Mutations in a minibinder designed against a DUF2058 family protein

Target, a DUF2058 family protein from a Deltaproteobacteria bacterium: MQNLRDKLLKAGLVDRKKKKKIEHQQRLARQGRKPDDAEAERQRQERYLRQLEEKKRRDRARQQAEQARRRQEAELAARQQQEQRQRQRQEAERERRRRQARRILAGNMFLPARPGPVAFHFVSRSGGIRRLMLSTGLVHDLSRGLLAICQLPARDRERIGLVRRDVARQLLELDAGLVRFFVTEDEEPLVGLPPVEAAAPPSGSPRTLFHLSARAGAGERRER

Starting binder and first reference: SKDFEILLKLLEKEENGEKLSEEEKEKYRELLSKLLTKHHKLLNKIFSKMDKEENGFTAFEVIEMFLKFSSKHKKPDKDSEKKFEKKVKEEFN

In silico complex, binder last:
């Protein structure tokens, strides 16, 4: 029969670590220190250190989040400022084109000094129907798209006049609102209409025009 | 076409006393200019008759009649244009 000690050793060989732990606790009790008091102090210190580390992590995360927000805000502000600058450049370019169109129109617009016998109607910039009294030759040239009717905005008086086709095409690209009447393609009349050339068409030659280059008073009818 | 339908809607809106937005006014001016340019020979002939006869019809009333007539006739033809001229003459009388 094995003694009691041998039975404990066979069953408890794996429990040797348990035994050392029990012996360690017994030594602490003999020294007059309770193991619970020493462990409680260690747990309080570990909790305090964990709280410090968590606070440091939270402070760092907060600082990183604040920096990320500031970068995002700065990027958004920079993009908005760049978009505003881009809009200003586009608006300035449009205004430059409009000024160029007005200079081109003012330099090329003409109107005969004497009114012709034919009323020719067009839509003004304000949306009203207006008319020019023109020769049959000018009406024919307008109908063929060799001329266009344009309107130059002015403070004291709106000026209306004719331009050649090539000028009208330039104006359409720069400021189409200046072009009030322009046949851009040879349109057939509505099916069933007699051709407009029932009146003898002119040869298609350009007309001699008066008051061609004067900006001030061009197309102005101060005194008739 | 689609330009005619848009112009008719704008004319009916203005005739009914509805206010047009600034975009609608610009579209109206553009489409009206296109219409007069495309059909200038017919419309100028009609306008010259109206001026000579001193009738009470406005140019807009003539254009509105032309648009309504053209919208009913998907393909304008010789008969359609004569019918339109006849209808304009009847409205003057």
């Amino acid at each position: 029969m094995q003694n009691l000690r041998d039975k404990l050793l066979k069953a408890g060989l794996v429990d040797r670590k348990k035994k050392k732990k029990i012996e360690h606790q017994q030594r602490l009790a003999r020294q007059g220190r309770k193991p619970d008091d020493a462990e409680a102090e260690r747990q309080r210190q570990e909790r305090y250190l964990r709280q410090l580390e968590e606070k440091k992590r939270r402070d760092r995360a907060r600082q990183q989040a604040e920096q990320a927000r500031r970068r995002q805000e700065a990027e958004l502000a920079a993009r908005q400022q760049q978009e505003q600058r881009q809009r200003q450049r586009q608006e300035a370019e449009r205004e430059r084109r409009r000024r160029q169109a007005r200079r081109i129109l003012a330099g090329n617009m003409f109107l005969p000094a004497r009114p012709g016998p034919v009323a020719f109607h067009f839509v003004s910039r304000s949306g009203g129907i207006r008319r020019l009294m023109l020769s049959t030759g000018l009406v024919h040239d307008l109908s063929r798209g060799l001329l266009a009717i344009c309107q130059l905005p002015a403070r004291d008086r709106e000026r209306i006049g004719l331009v050649r086709r090539d000028v009208a095409r330039q104006l359409l690209e720069l400021d189409a609102g200046l072009v009030r009447f322009f046949v851009t393609e040879d349109e057939e009349p509505l099916v069933g209409l007699p051709p407009v050339e029932a009146a003898a068409p002119p040869s298609g030659s350009p007309r001699t025009l008066f008051h061609l280059s004067a900006r001030a008073g061009a197309g102005e009818r101060r005194e008739r | 076409s689609k330009d005619f339908e848009i112009l008719l809607k704008l004319l009916e809106k203005e005739e009914n006393g509805e206010k047009l937005s600034e975009e609608e006014k610009e579209k109206y001016r553009e489409l009206l200019s296109k219409l007069l340019t495309k059909h200038h020979k017919l419309l100028n002939k009609i306008f010259s008759k109206m001026d000579k006869e001193e009738n009470g019809f406005t140019a807009f009333e003539v254009i509105e009649m032309f648009l309504k007539f053209s919208s009913k006739h998907k393909k304008p033809d010789k008969d359609s244009e004569k019918k339109f001229e006849k209808k304009v003459k009847e409205e003057f009388n």

All structures and binding outcomes here are computed predictions, not measurements.

In the first trial, p.Leu32Asn/p.Leu36Ile/p.Glu85Asp is predicted to hinder binding severely. In the reference, binder Leu32 and Leu36 on helix 2 cover target Val123, with Leu36 also meeting His121 and Phe122; binder Glu85 makes no lasting contact. The variant cannot be placed reliably. A polar amide and a β-branched side chain may suit this largely nonpolar patch poorly.

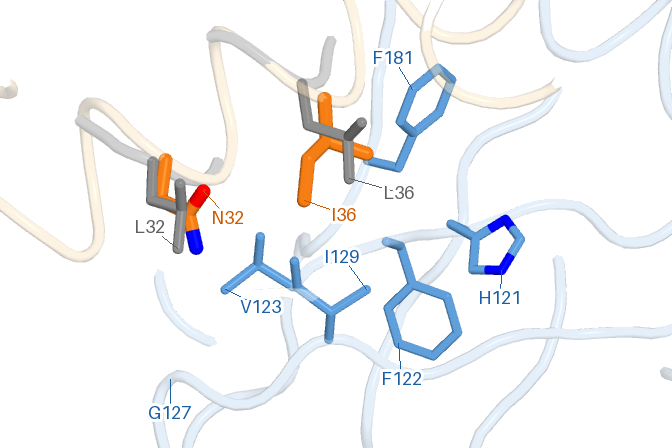
Binder p.Leu32Asn/p.Leu36Ile near target His121, Phe122 and Val123, with old side chains gray, new ones orange and target residues blue. Only one of the repeated predictions is pictured each time, with dashes for its possible hydrogen bonds; a bond that most other predictions lack is treated as absent in the text.

The p.Leu36Val/p.Phe66Tyr mutant is expected to bind less avidly than the reference. Valine shortens the binder side chain facing target His121 to Val123, while tyrosine adds a hydroxyl to the helix 3 ring resting on target Leu190. Either could impair hydrophobic packing, but no dependable arrangement emerges to show which.

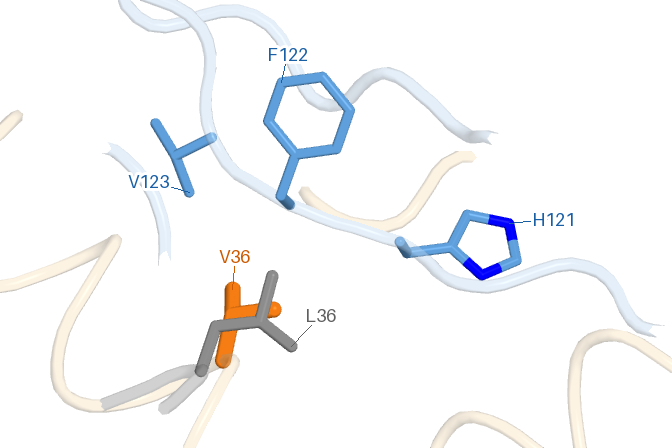
Binder p.Leu36Val, overlaid on the reference pose, beside target His121, Phe122 and Val123.

The modelled interface after p.Asn44Gln/p.Phe60Ala is plausibly less stable. Binder Asn44, on helix 2, hydrogen-bonds to both backbone and side chain of target His121, whereas binder Phe60 only grazes target Gly127 and Ile129. The variant's placement is uncertain. Glutamine's extra methylene may misalign the amide, and removing the ring may also contribute.

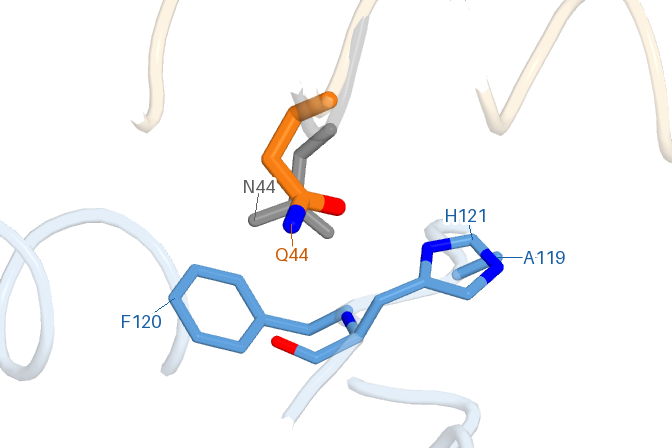
Binder p.Asn44Gln, overlaid on the reference pose, beside target Ala119, Phe120 and His121.

With p.His39Asn/p.Lys41Ser/p.Glu54Asp in place, predicted binding is stronger than for the reference. On binder helix 2, Asn39 loosens the contact with target Leu190 and Ser41 meets target Pro194; loop residue Asp54 stays clear. The binder shifts, and its His40 trades target Ser143 for a hydrogen bond to the His121 backbone. Binder Asn44 leaves target Phe120 and bonds to the Ala119 backbone, while binder Asp51 bonds to target His121. This polar network along the target strand may explain the gain, and all three mutations are carried forward.

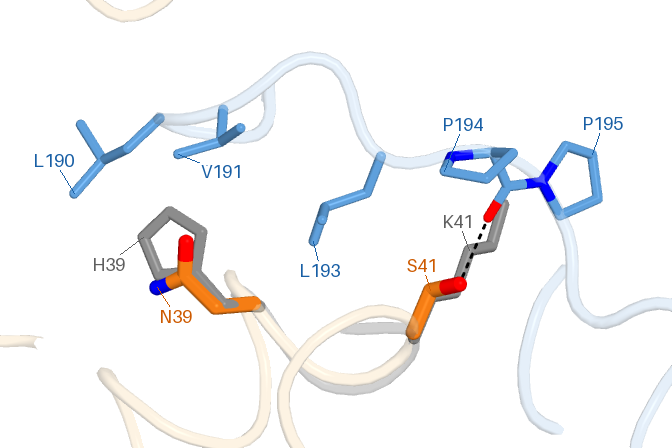
Binder p.His39Asn/p.Lys41Ser near target Leu190, Val191 and Pro194.

Binding after p.Phe57Met/p.Phe60Tyr is computed to be stronger. Neither phenylalanine holds a steady contact in the reference. In an adjusted pose, binder Tyr60 on helix 3 lies against target Ile129 and hydrogen-bonds to the Gly127 and Ile129 backbones, while binder Met57 remains unengaged in its loop. The added hydroxyl offers a plausible explanation, although it is not tested alone. This variant becomes the reference.

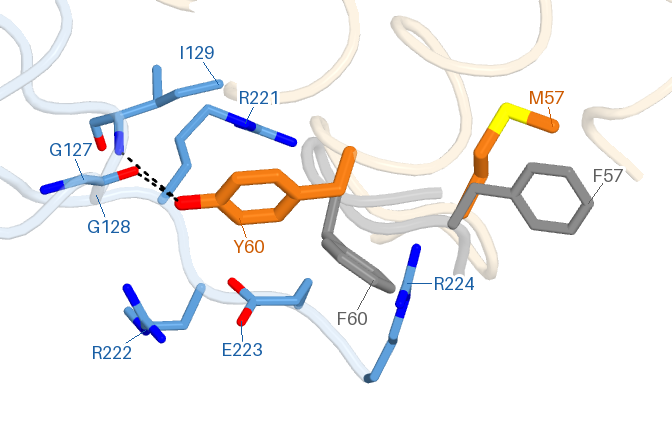
Binder p.Phe57Met/p.Phe60Tyr with target Gly127 to Ile129 and Arg221 to Arg224.

One would expect the p.Leu32Ile/p.Asp51His variant to bind far more weakly than the reference. Binder Ile32 only brushes target Val123, and His51 loses the aspartate's salt bridge to target Arg131 and hydrogen bond to target His121. The binder moves and picks up contacts at target Pro189 and Val191, which apparently cannot replace the lost packing and charge pairing.

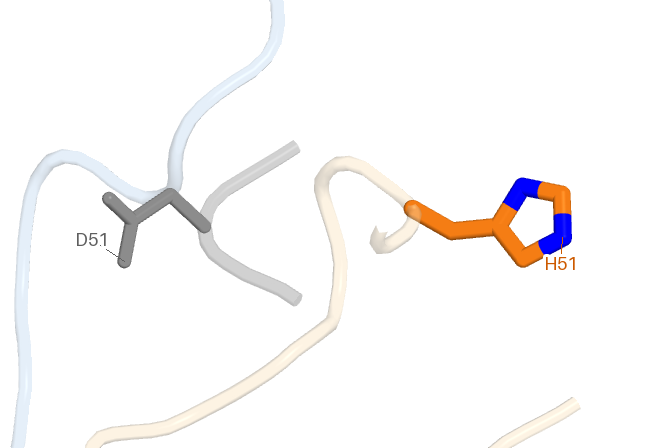
Binder p.Asp51His, with no target residue near enough to be drawn.

For this binder, p.Phe4Tyr/p.Lys74Gln is predicted to be roughly binding-neutral. Both positions start without stable contacts. After a shift, binder Tyr4 on helix 1 rests on target Leu193, and binder Gln74, in a loop, skims target Val191. These additions seem to offer little, and neither is kept.

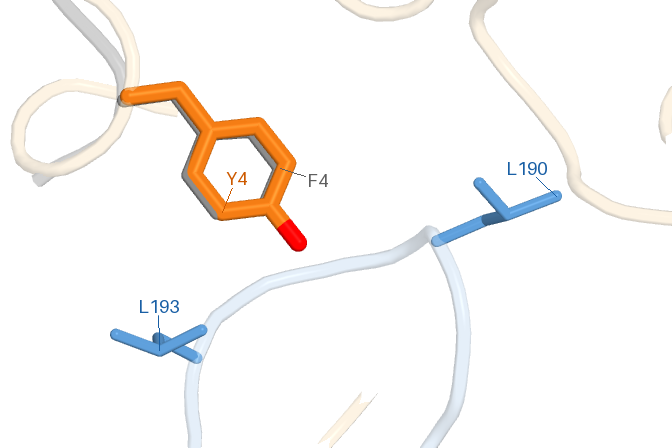
Binder p.Phe4Tyr near target Leu190 and Leu193.

The p.His40Val/p.Met57Trp mutant should, by prediction, bind far less avidly than the reference. Binder His40 lies against target Phe120 and Phe181 while bonding to the His121 backbone. Valine offers neither a ring nor a polar side chain, which may be why no convincing complex forms, although a bulky tryptophan in the binder loop could also interfere.

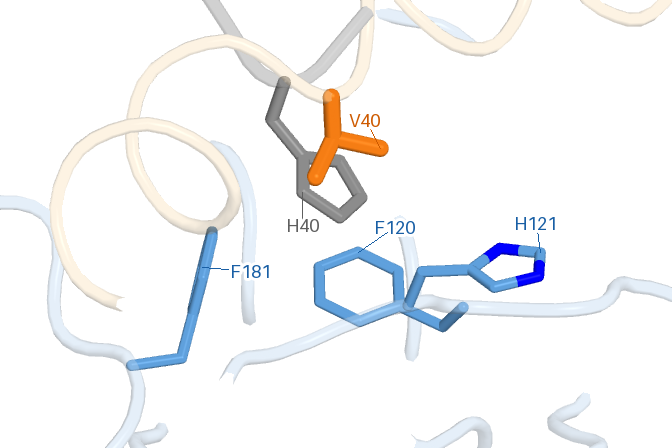
Binder p.His40Val, overlaid on the reference pose, beside target Phe120, His121 and Phe181.

The modelled interface after p.Leu36Tyr/p.Phe47Ser is plausibly much less stable. Binder Tyr36 keeps the leucine's contacts and adds target His121, but Ser47, further along helix 2, loses the phenylalanine's hold on target Ile129. The pose changes, and binder Tyr60 loses both bonds to the target backbone. Adding bulk at one site and removing it at another may unseat the helix.

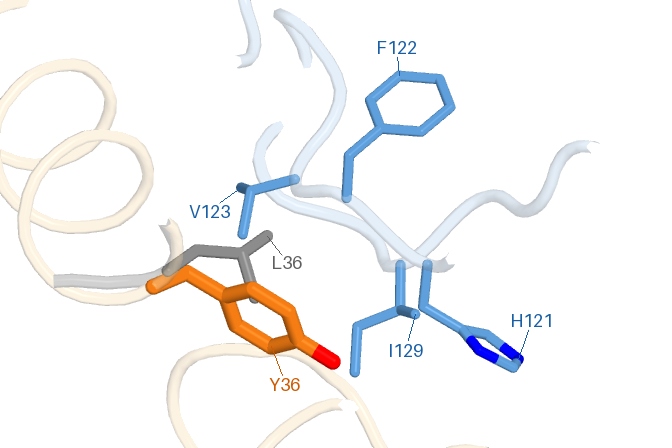
Binder p.Leu36Tyr near target His121, Phe122, Val123 and Ile129.

With p.Met50Thr/p.Ser80Leu in place, computed binding is far weaker than for the reference. Neither binder Met50 on helix 2 nor Ser80 on helix 4 consistently touches the target, and the variant has no reliable placement. The contacts do not explain this result.

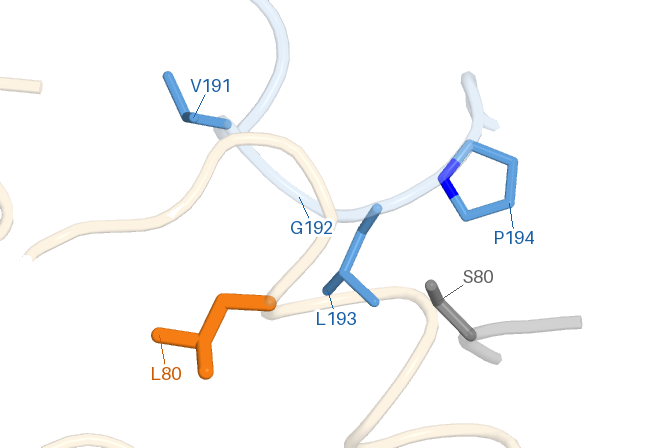
Binder p.Ser80Leu, overlaid on the reference pose, near target Val191 to Pro194.

Binding after p.Leu32Phe/p.Glu81Gln is predicted to be much weaker. Binder Phe32 retains target Val123 and reaches Ile129, which binder Tyr60 abandons as the pose shifts. On helix 4, binder Gln81 gains only a glancing contact with target Pro194. The larger ring may crowd a site better fitted to leucine.

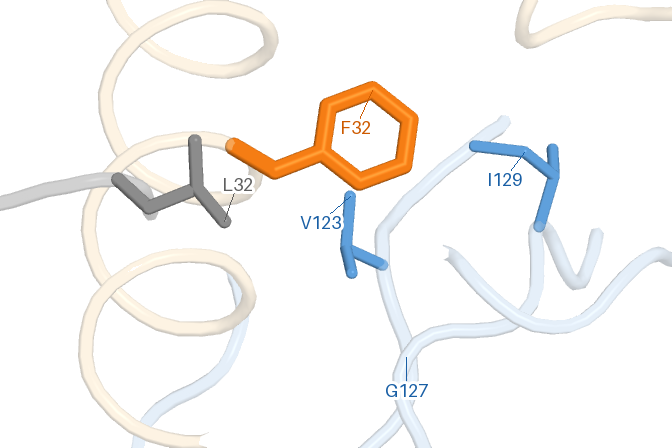
Binder p.Leu32Phe near target Val123, Gly127 and Ile129.

One would expect the p.Ser80Gly/p.Glu81Tyr variant to bind about as tightly as the reference. Binder position 80 stays off the target, while Tyr81 newly leans on target Leu193 in a shifted pose. As with binder Tyr4, a ring against this loop residue brings no evident net benefit, and the reference is unchanged.

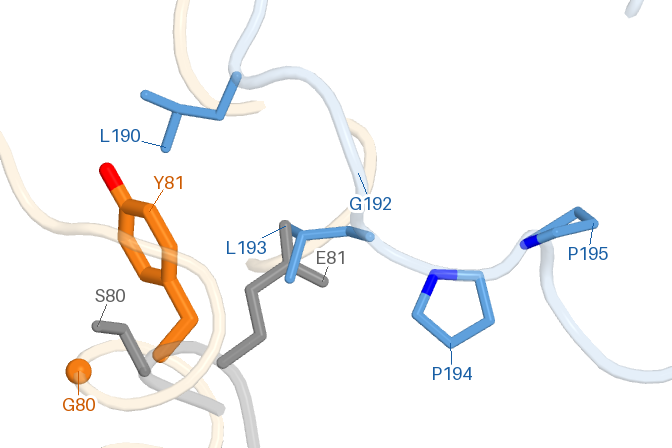
Binder p.Ser80Gly/p.Glu81Tyr near target Leu190, Leu193 and Pro194.

For this binder, p.Ser33Leu/p.Met50Tyr is expected to hinder binding greatly. Binder Ser33, on helix 2, fits against target Val123 and hydrogen-bonds to the Arg180 backbone. Leucine needs more room and lacks the hydroxyl. However, the variant finds no well-defined pose, and replacing binder Met50 may matter despite its lack of steady contacts.

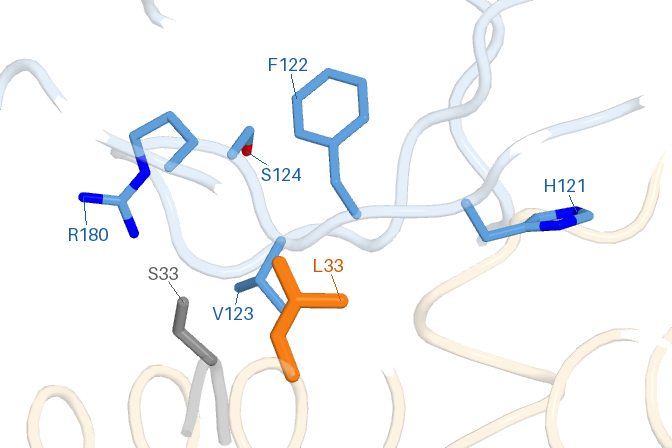
Binder p.Ser33Leu, overlaid on the reference pose, near target Val123 and Arg180.

The p.His40Glu/p.Ile63Lys mutant is predicted to bind far less avidly than the reference. Binder His40 adjoins target Phe120 and Phe181, and binder Ile63 on helix 3 contacts target Ile129. Both mutations bring charge to nonpolar surfaces, where shedding water is probably costly. No trustworthy bound structure results.

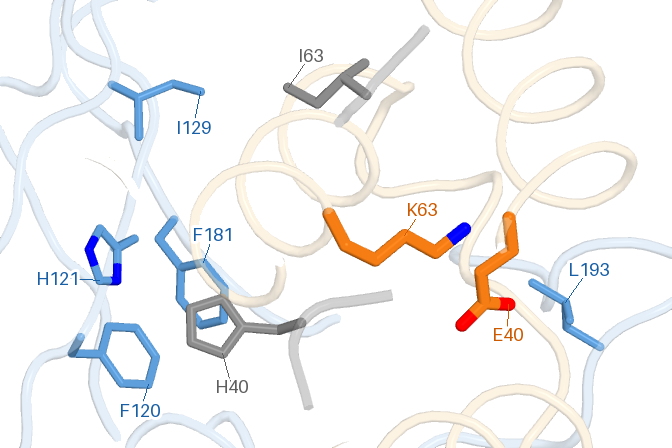
Binder p.His40Glu/p.Ile63Lys, overlaid on the reference pose, near target Phe120, Ile129 and Phe181.

The modelled interface after p.Tyr28Phe/p.Glu81Gln is plausibly more stable. Both positions gain only faint contacts, binder Phe28 on helix 2 with target Gly127 and binder Gln81 with target Leu193. As the binder resettles, its Asn39 bonds to the backbone of target Val191 and its Tyr60 releases target Ile129, so the benefit may be indirect. Both mutations enter the reference. Because p.Glu81Gln is tolerated here, p.Leu32Phe probably caused the earlier loss when the two were paired.

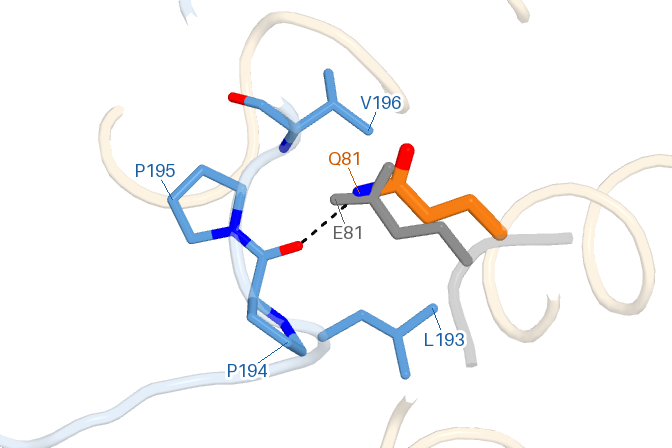
Binder p.Glu81Gln near target Leu193 to Val196.

With p.Phe28Tyr/p.Leu42Pro in place, predicted binding is far weaker than for the reference. Binder Tyr28 withdraws from target Gly127, and Pro42, unlike the leucine, brushes target Pro194. Hydrogen bonds rearrange, and binder Asn39 loses target Val191. Since earlier references accommodate Tyr28, much of the loss probably reflects proline distorting helix 2, the main binding helix.

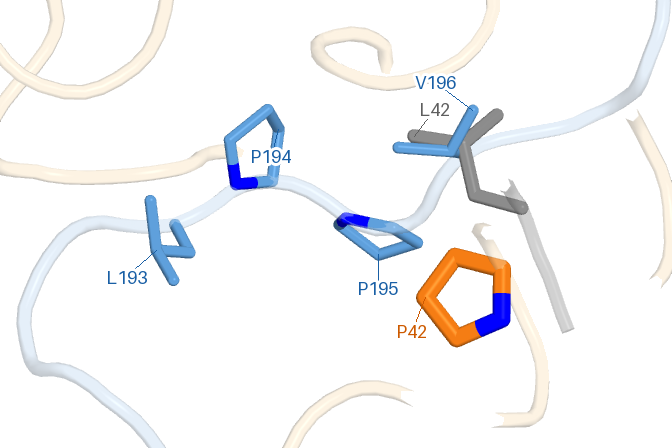
Binder p.Leu42Pro near target Leu193 to Val196.

Binding after p.Phe47Leu/p.Asn55Asp/p.Ala59Gly is computed to be weaker. The smaller binder residues Leu47 and Gly59 both lose target Ile129. In the altered pose, binder Asp55 forms a main-chain hydrogen bond with that residue, and binder Asp54 forms a salt bridge with target Arg130, but binder Asn39, Asp51 and Tyr60 lose hydrogen bonds. The new loop contacts apparently do not compensate, and the reference stands.

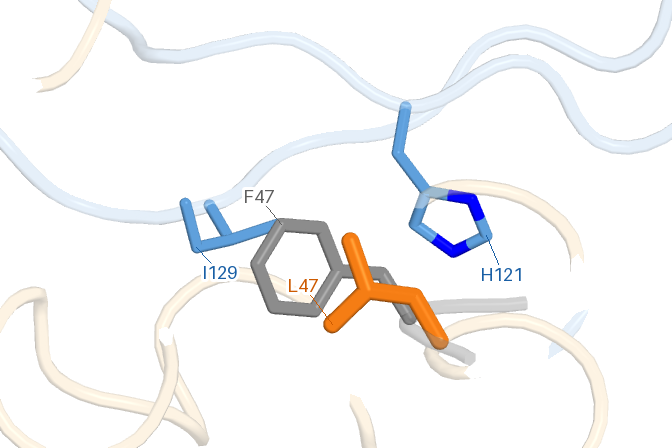
Binder p.Phe47Leu near target His121 and Ile129.

The best design overall carries p.Tyr28Phe/p.His39Asn/p.Lys41Ser/p.Glu54Asp/p.Phe57Met/p.Phe60Tyr/p.Glu81Gln. Its interface is modelled with confidence, and it is predicted to bind far better than the starting binder.

Final binder: SKDFEILLKLLEKEENGEKLSEEEKEKFRELLSKLLTKNHSLLNKIFSKMDKEDNGMTAYEVIEMFLKFSSKHKKPDKDSQKKFEKKVKEEFN

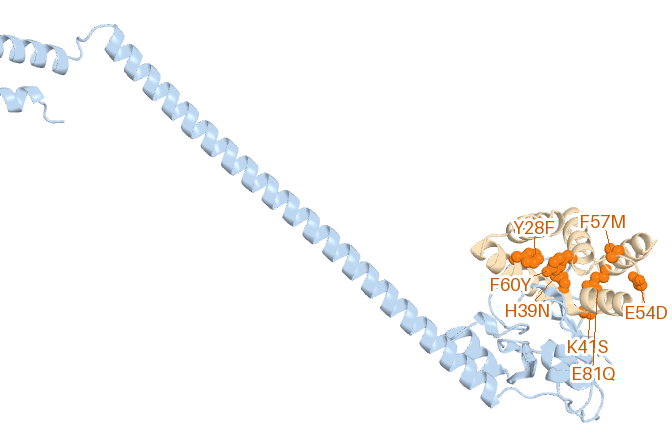
The final complex, with the target pale blue, the binder pale orange and side chains that differ from the start as orange spheres.

The predictions favor an unbroken helix 2 laid along the target strand from Ala119 to Val123, although grouped mutations leave each individual preference an inference. Binder Leu32 and Leu36 cover target Val123, with a small Ser33 beside them and Thr37 against target Phe181 and Val183. Binder His40 combines ring packing with a backbone hydrogen bond, Asn44 offers the strand a short amide, and Asp51 supplies a negative charge for target Arg131. Binder Phe47 and Ala59 provide nonpolar cover for target Ile129, while the polar groups of binder Tyr60 and Asn39 reach the target backbone at Gly127 and Val191, respectively.

The predictions disfavor reshaping those two leucines, shrinking binder Phe47, placing charge at binder positions 40 and 63, and introducing proline into helix 2. Replacing binder Met50 also warrants caution, and extra aromatic contact with target Leu193 appears to add little.